# Tuning a minibinder against a VapC family toxin

The target was a type II toxin-antitoxin system VapC family toxin from an unclassified Devosia, or possibly one domain of it.

Target sequence: MARFLLDTNAVSEFRRRDSMDSNFVAWARSVSATDFAISVLTRFELEARFARLNRRDPEQAARVRHWIDTFVTPTFADATFPITEAIALRCAPMHVPDKRPVIDSLIAATALEHRLIVVTRNEADFSGLGVDLLNPWLA

Starting minibinder, 69 residues: MTEEQAALQFHPLKTKLLGHIERIRRNGPDPRLRRYIAQIHRVLRQYNRDYPDDEEIRRVYERASEALR

The predicted pose of the binder on its target:
């Protein structure tokens, strides 16, 4: 059963080969990949990033497409959480009193609904939402 | 393949594969799990070609092949 909900930057670190963060690698080695999950919104963000890159640099985009198809898709096929009505209802109060980025709040609501730890480099993006956070870039 | 690359790319796929195989062993045939295994098997074929002297990659690729028979 999954324990960790990886945000888009955390998933993208698996793509880096030459400049991988050593703390992230140590964490990834210390846990099982059966503990990893993503949101459908992370799949959306990766595909959107690919589409934008493909307009300006098709050769680099082809490398991203290859990585998505050979790593992201097969690794998370069984562990991609949809945005359900329950998640949307949990998320709605997070936007009061202050506006928040919609994607981050839906990821947080997903983690709360399924009792997952959000893995992120940017803890401030999730501050105050009541979700458990892990930042493996910090030793 | 470096140890970091193996930890971030090959070993997660191996772990997912073995998990799917174990769920089929425990709970019986499942077409969805078989599709997941087939997806991973295609990628492992490329690993096996790219690293032909790596015994672990070969063993894991053979395990996936057996599960699909």
């Amino acid at each position: 059963m999954a324990r960790f909900l990886l945000d888009t930057n955390a998933v993208s670190e698996f793509r880096r080969r030459d400049s991988m963060d050593s703390n992230f690698v140590a964490w990834a080695r210390s846990v099982s990949a059966t503990d990893f999950a993503i949101s459908v919104l992370t799949r959306f963000e990766l595909e959107a990033r690919f589409a934008r890159l493909n307009r300006r640099d098709p050769e680099q985009a082809a490398r991203v497409r290859h990585w998505i198809d050979t790593f992201v898709t097969p690794t998370f096929a069984d562990a991609t959480f949809p945005i359900t009505e329950a998640i949307a209802l949990r998320c709605a109060p997070m936007h009061v009193p202050d506006k928040r980025p919609v994607i981050d709040s839906l990821i947080a609501a997903t983690a709360l609904e399924h009792r997952l730890i959000v893995v992120t480099r940017n803890e401030a993006d999730f501050s105050g939402l009541g979700v458990d956070l892990l930042n493996p870039w910090l030793a | 393949m470096t140890e970091e690359q193996a930890a971030l790319q090959f070993h997660p796929l191996k772990t997912k594969l073995l998990g799917h195989i174990e769920r089929i062993r425990r709970n019986g045939p499942d077409p969805r799990l078989r599709r997941y295994i087939a997806q991973i098997h295609r990628v492992l074929r490329q690993y096996n070609r790219d690293y032909p002297d790596d015994e672990e990659i070969r063993r894991v690729y053979e395990r996936a092949s057996e599960a699909l028979r």

All structures and binding outcomes here were computed rather than measured.

The binder's first helix made most of the starting contacts. Its Leu8 sat against the target's nonpolar Phe14, Met20 and Val25, its Pro12 against Ala33 and Phe71, and its Lys16 formed a salt bridge with Asp78. From the second helix, Tyr36 and Val43 reached the target's Ala77/Asp78 and Thr70, respectively.

Every change was to the binder, and each variant was compared with its parent, the best design up to that point.

## Gln5Asp and Val43Tyr

Once Gln5Asp and Val43Tyr were introduced, the predicted interaction weakened sharply. Gln5 had rested on the target's Met20, and Val43 on Thr70. A short acid beside methionine or a bulky ring beside threonine may have fitted poorly, but the variant could not be placed reliably.

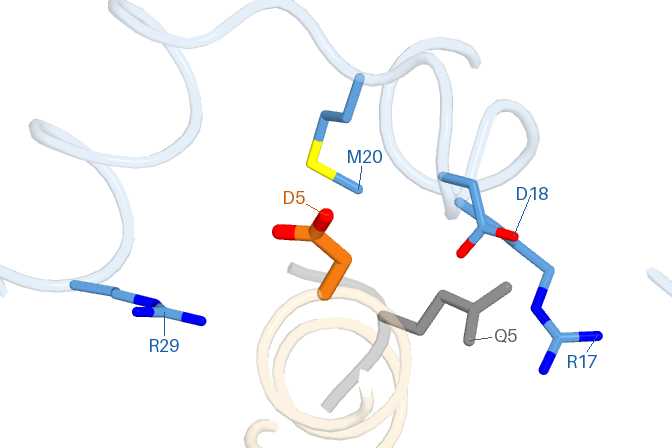
Gln5Asp near the target's Arg17, Asp18 and Met20, with the old side chain gray, the new one orange and target residues blue. Only one of the repeated predictions is pictured each time, with dashes for its possible hydrogen bonds; the description keeps to bonds found in a majority of the models.

## Leu8Ile and Gln39Tyr

Predicted binding after Leu8Ile and Gln39Tyr deteriorated greatly, leaving no dependable model of the complex. Isoleucine branches closer to the backbone than leucine, which might have disturbed packing on the target's Phe14, Met20 and Val25. Tyrosine added bulk where Gln39 had only grazed Thr73, Pro74 and Ala77.

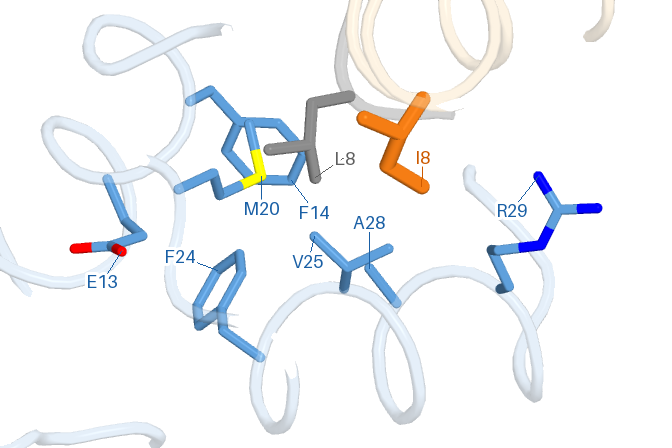
Leu8Ile with the target's Phe14, Met20 and Val25.

## Glu4Asp, Thr15Ile and Lys16Leu

Together, Glu4Asp, Thr15Ile and Lys16Leu seemed to hurt predicted binding badly. Glu4 had touched the target's Val25, and Thr15 its Ala33. Lys16 had paired with Asp78 and hydrogen-bonded to the Thr75 backbone. Leucine's side chain can do neither, making it a plausible culprit, although the new arrangement was unresolved.

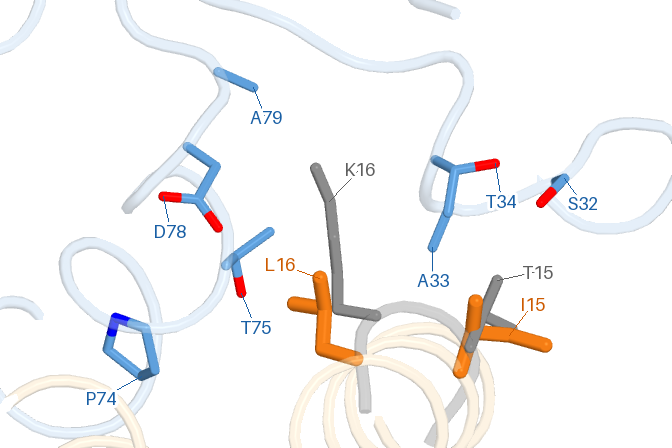
Lys16Leu and Thr15Ile near the target's Ala33, Thr75 and Asp78.

## Leu8Val and Tyr36Phe

The Leu8Val, Tyr36Phe variant was predicted to engage the target far less strongly than its parent. Valine shortened the side chain facing the target's Phe14 and Met20, while phenylalanine removed a hydroxyl near Ala77 and Asp78. Both look conservative, yet no convincing complex emerged.

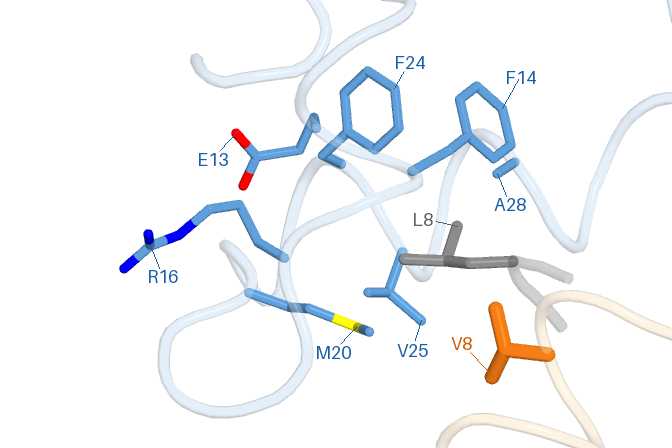
Leu8Val, overlaid on the parent's pose, near the target's Phe14, Met20 and Val25.

## Leu8Glu, Gln9Asn and Leu13Phe

With Leu8Glu, Gln9Asn and Leu13Phe in place, modelled engagement was much worse and the binder's position uncertain. Glutamate put a charge against a nonpolar patch. Asparagine may have been too short for Gln9's hydrogen bond to the target's Phe14 backbone, and phenylalanine too large for Leu13's place on Pro74 and Thr75.

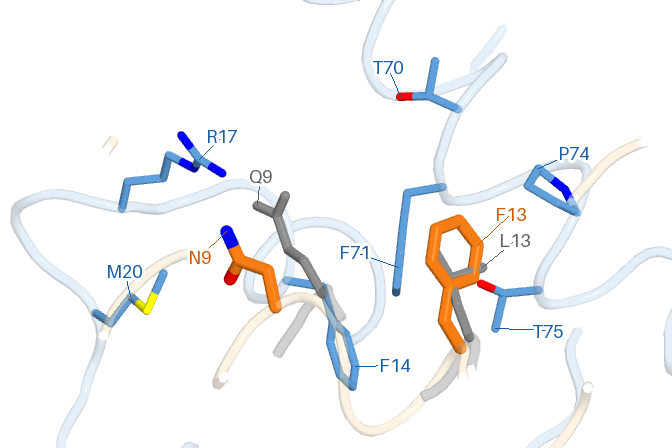
Gln9Asn and Leu13Phe, overlaid on the parent's pose, near the target's Phe14, Pro74 and Thr75.

## Glu4Asn, Leu13Asn and Lys16Leu

Introducing Glu4Asn, Leu13Asn and Lys16Leu greatly weakened the predicted interaction. No trustworthy structure resulted, but the chemistry looked mismatched: polar asparagine replaced the leucine on the target's Pro74 and Thr75, while nonpolar leucine replaced Asp78's charge partner. The side chain facing Val25 also became shorter and neutral.

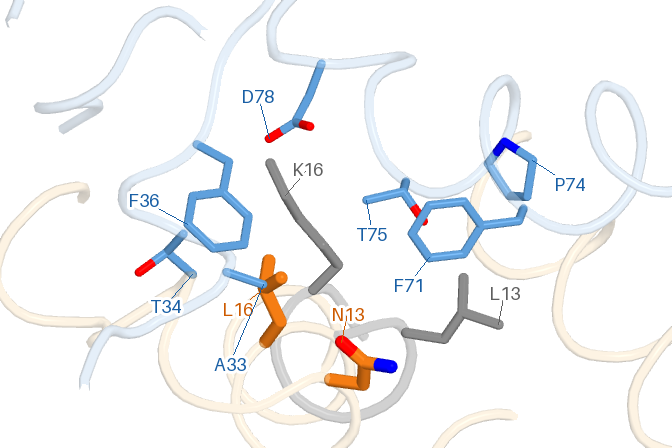
Lys16Leu and Leu13Asn, overlaid on the parent's pose, near the target's Pro74, Thr75 and Asp78.

## His11Lys and Thr15Gln

Predicted binding after His11Lys and Thr15Gln improved. Thr15 had simply leaned on the target's Ala33, whereas the longer Gln15 also reached Ser32 and hydrogen-bonded to the Ala33 backbone. His11 had lacked a steady partner, and Lys11 only brushed Arg29. Leu8 lost contact with Phe14. The new hydrogen bond was a likely, though not isolated, source of the gain. This variant became the parent.

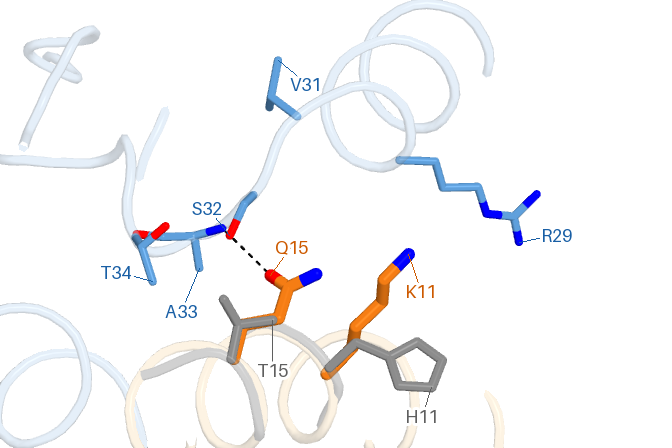
Thr15Gln and His11Lys near the target's Arg29, Ser32 and Ala33.

## Lys16Ser and Tyr36Leu

Lys16Ser with Tyr36Leu appeared very harmful to predicted binding, and the placement became unreliable. Both original residues had met the target's Asp78. Serine lacks the charge and reach for a salt bridge, and leucine offers less surface than tyrosine for covering Ala77 and Asp78.

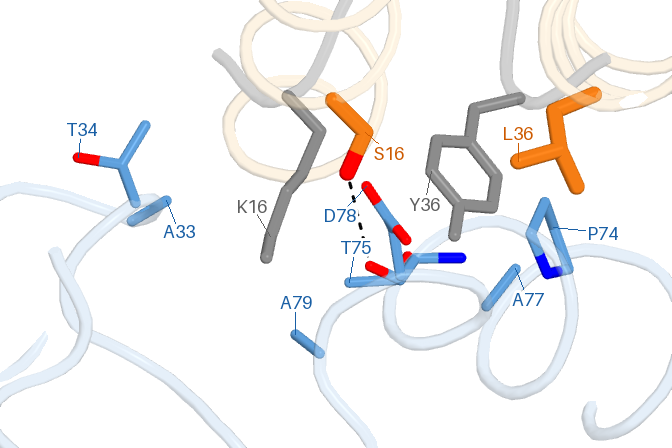
Lys16Ser and Tyr36Leu near the target's Thr75, Ala77 and Asp78.

## Gln9Glu, Gln15Leu and Val43Ser

The Gln9Glu, Gln15Leu, Val43Ser variant was predicted to bind about as strongly as its parent. Glu9 traded the hydrogen bond to the target's Phe14 backbone for a salt bridge with Arg17, and Ser43 hydrogen-bonded to the Thr70 backbone. Leu15, however, lost hold of Ser32 and Ala33. Gains and losses may have cancelled, and the parent was retained.

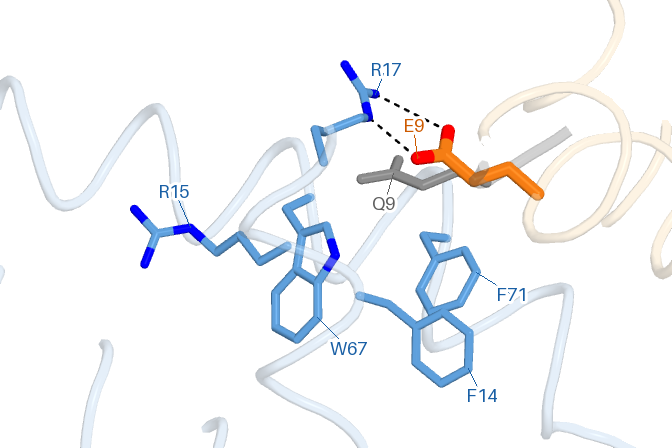
Gln9Glu with the target's Phe14, Arg17 and Phe71.

## Gln9Met and Lys16Leu

With Gln9Met and Lys16Leu, predicted engagement fell far below the parent's, with no settled binding mode. Both changes kept hydrocarbon but removed polar tips, which had bonded to the target's Phe14 backbone and to Thr75 and Asp78, respectively.

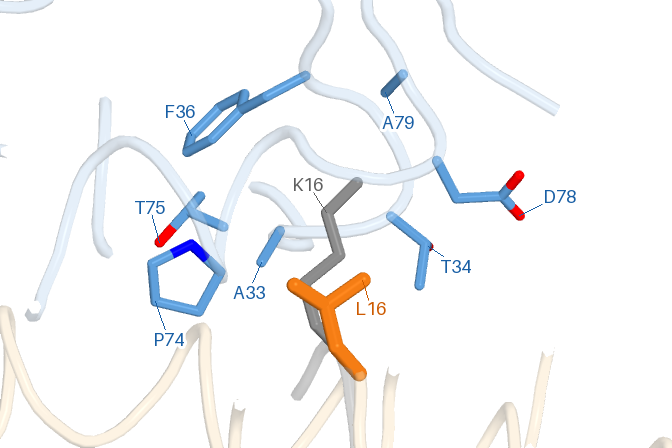
Lys16Leu near the target's Ala33, Thr75 and Asp78.

## Pro12Arg, Leu13Ile and Lys16Ser

Once Pro12Arg, Leu13Ile and Lys16Ser were introduced, the computed interaction weakened severely. Arginine brought bulk and charge where proline had met the target's Phe71, isoleucine reshaped the side chain facing Pro74 and Thr75, and serine removed Asp78's partner. Any could have contributed, and the resulting geometry was uncertain.

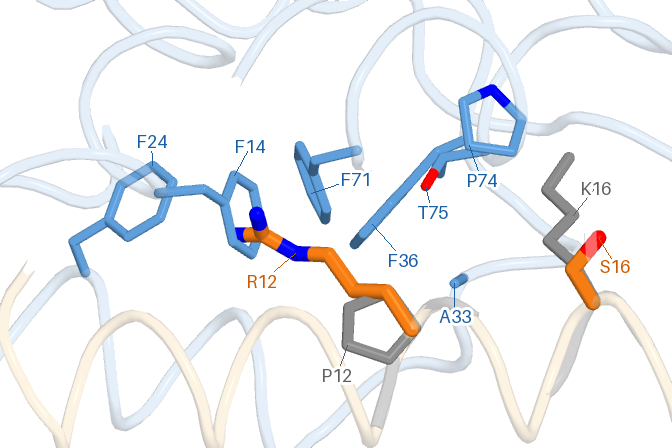
Pro12Arg and Lys16Ser, overlaid on the parent's pose, near the target's Phe14, Phe71 and Thr75.

## Gln5Met, Leu8Tyr and Ile40Ala

Predicted binding after Gln5Met, Leu8Tyr and Ile40Ala deteriorated drastically, without a credible complex. Methionine could not reproduce Gln5's hydrogen bond to the target's Arg15 backbone in this parent. Tyrosine enlarged the side chain on Met20, and alanine shrank one that had only skimmed Pro74.

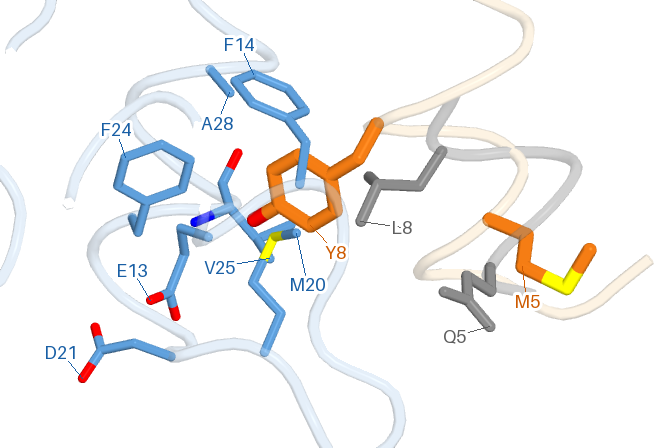
Leu8Tyr and Gln5Met, overlaid on the parent's pose, near the target's Phe14, Met20 and Val25.

## Leu8Tyr and Ile40Met

Leu8Tyr with Ile40Met seemed to hurt predicted binding. Tyr8 kept the target's Met20 and added Val25, while Met40, like isoleucine, scarcely reached Pro74. These contacts did not explain the decline. It was milder than in the preceding variant, suggesting that Gln5Met or Ile40Ala had added harm there.

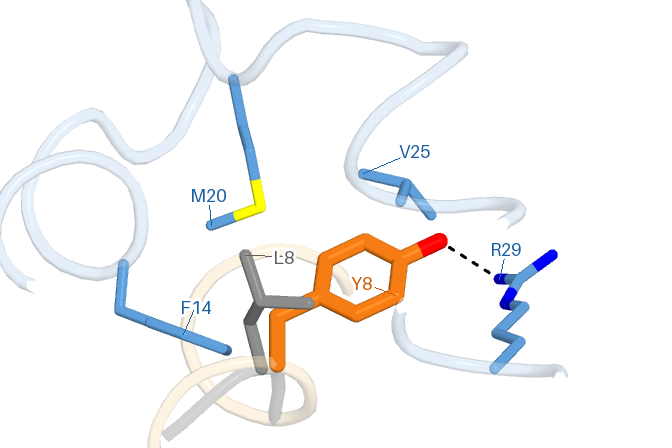
Leu8Tyr with the target's Phe14, Met20 and Val25.

## Gln9Glu and Pro12Val

The Gln9Glu, Pro12Val variant was predicted to engage the target more strongly than its parent. Pro12 had touched only the target's Phe71, but Val12 added Ala33 and Thr75. Valine also restores the backbone NH that proline lacks, possibly steadying the helix. Glu9 stayed on Phe71 and hydrogen-bonded to Trp67 instead of Phe14, and Leu8 regained Phe14. Both changes were carried forward.

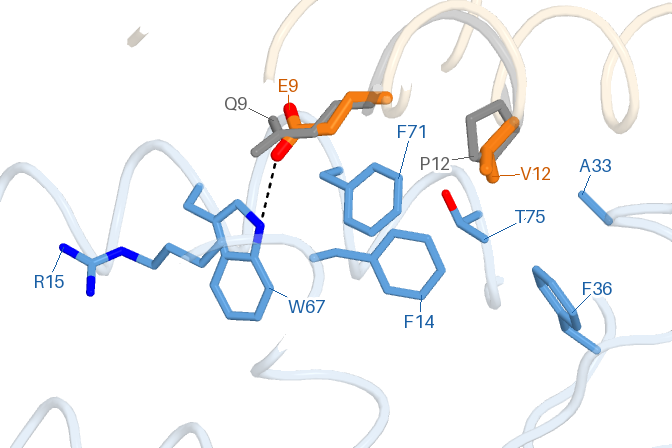
Pro12Val and Gln9Glu with the target's Ala33, Trp67, Phe71 and Thr75.

## Glu9Ile and Val43Thr

With Glu9Ile and Val43Thr in place, modelled engagement was far worse. Ile9 still lay against the target's Phe71 but lost the hydrogen bond to Trp67, and the more polar Thr43 hardly met Thr70. New packing elsewhere, on Val25 and Pro74, apparently could not compensate.

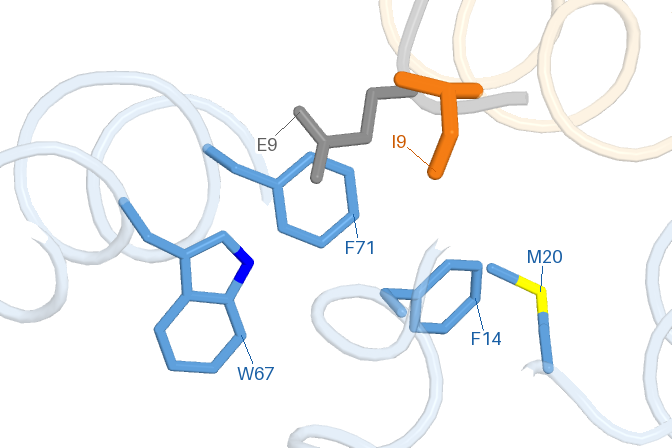
Glu9Ile with the target's Trp67 and Phe71.

## Gln5Lys and Gln39Ile

Introducing Gln5Lys and Gln39Ile weakened the predicted interaction. Lys5 left the target's Arg15 for Arg17, Asp18, Met20 and Val25, hydrogen-bonding to the Met20 backbone. Ile39 turned a glancing contact into packing on Thr73 and Pro74, and Glu9 switched from Trp67 to Arg17. The broader contacts did not account for the loss, though lysine beside Arg17 may have been repelled.

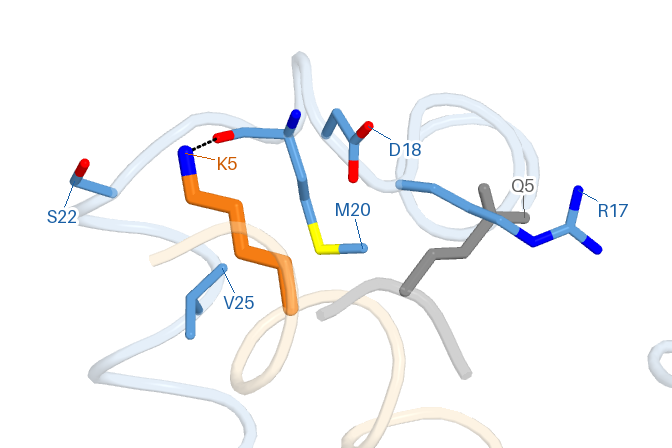
Gln5Lys, with the parent overlaid on the new pose, near the target's Arg17, Asp18 and Met20.

## Leu8Met, Pro29Asp and Asp54Asn

Predicted binding after Leu8Met, Pro29Asp and Asp54Asn improved. Met8 kept leucine's contacts with the target's Phe14, Met20 and Arg29 and added Ala28, perhaps because its unbranched chain could follow the surface. Glu9 exchanged Trp67 for a salt bridge with Arg17. Binder loop positions 29 and 54 had no steady target contact before or after, but could have acted indirectly. All three changes were kept.

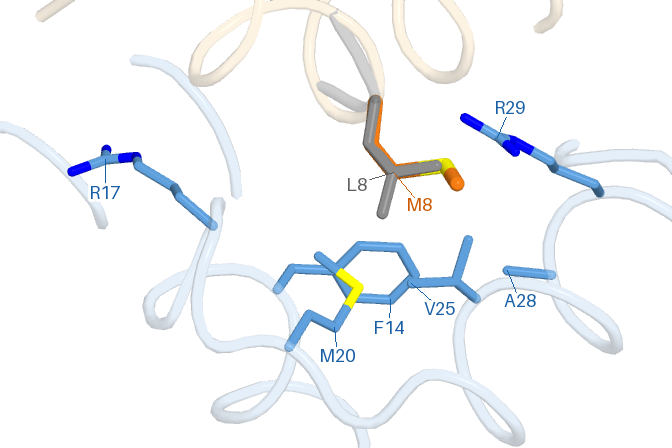
Leu8Met with the target's Phe14, Met20, Ala28 and Arg29.

## The resulting design

The best design carried Leu8Met, Gln9Glu, His11Lys, Pro12Val, Thr15Gln, Pro29Asp and Asp54Asn. It was predicted to bind far better than the starting design, with a confidently modelled interface.

Final sequence: MTEEQAAMEFKVLKQKLLGHIERIRRNGDDPRLRRYIAQIHRVLRQYNRDYPDNEEIRRVYERASEALR

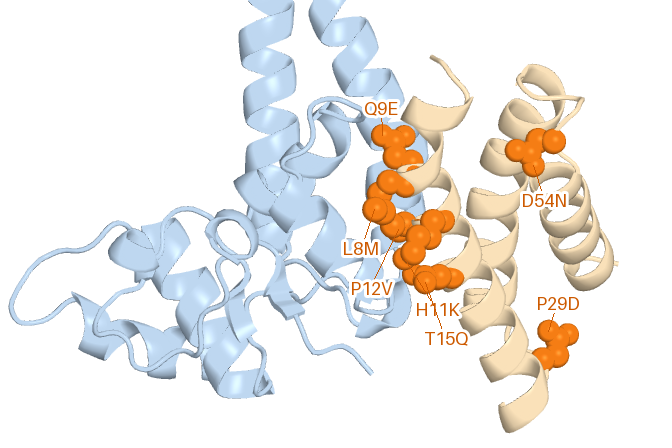
The final complex, with the target pale blue, the binder pale orange and side chains that differ from the start as orange spheres.

## What this target wants

Because changes always came in groups, preferences at single positions are inferences. The predictions favored a nonpolar center on the binder's first helix: flexible Met8 against the target's Phe14, Met20 and Ala28, compact Val12 among Phe14, Ala33, Phe71 and Thr75, and Leu13 on Pro74.

Around that center, they favored long polar side chains: Gln5 hydrogen-bonding to the target's Asp18, Glu9 pairing with Arg17, and Gln15 reaching the Ala33 backbone. Lys16 linked the Thr75 backbone and Asp78, and every variant replacing it was predicted to bind far worse. In the final model, the binder's His20, Arg23 and Tyr36 also met Asp78, Arg23 through a salt bridge. Val43 lay on the target's Thr70, though serine there appeared tolerable.

The predictions argued against removing the charge at binder position 16, making position 9 short or nonpolar, replacing Leu13 or Tyr36, and putting beta-branched, acidic or aromatic residues at position 8.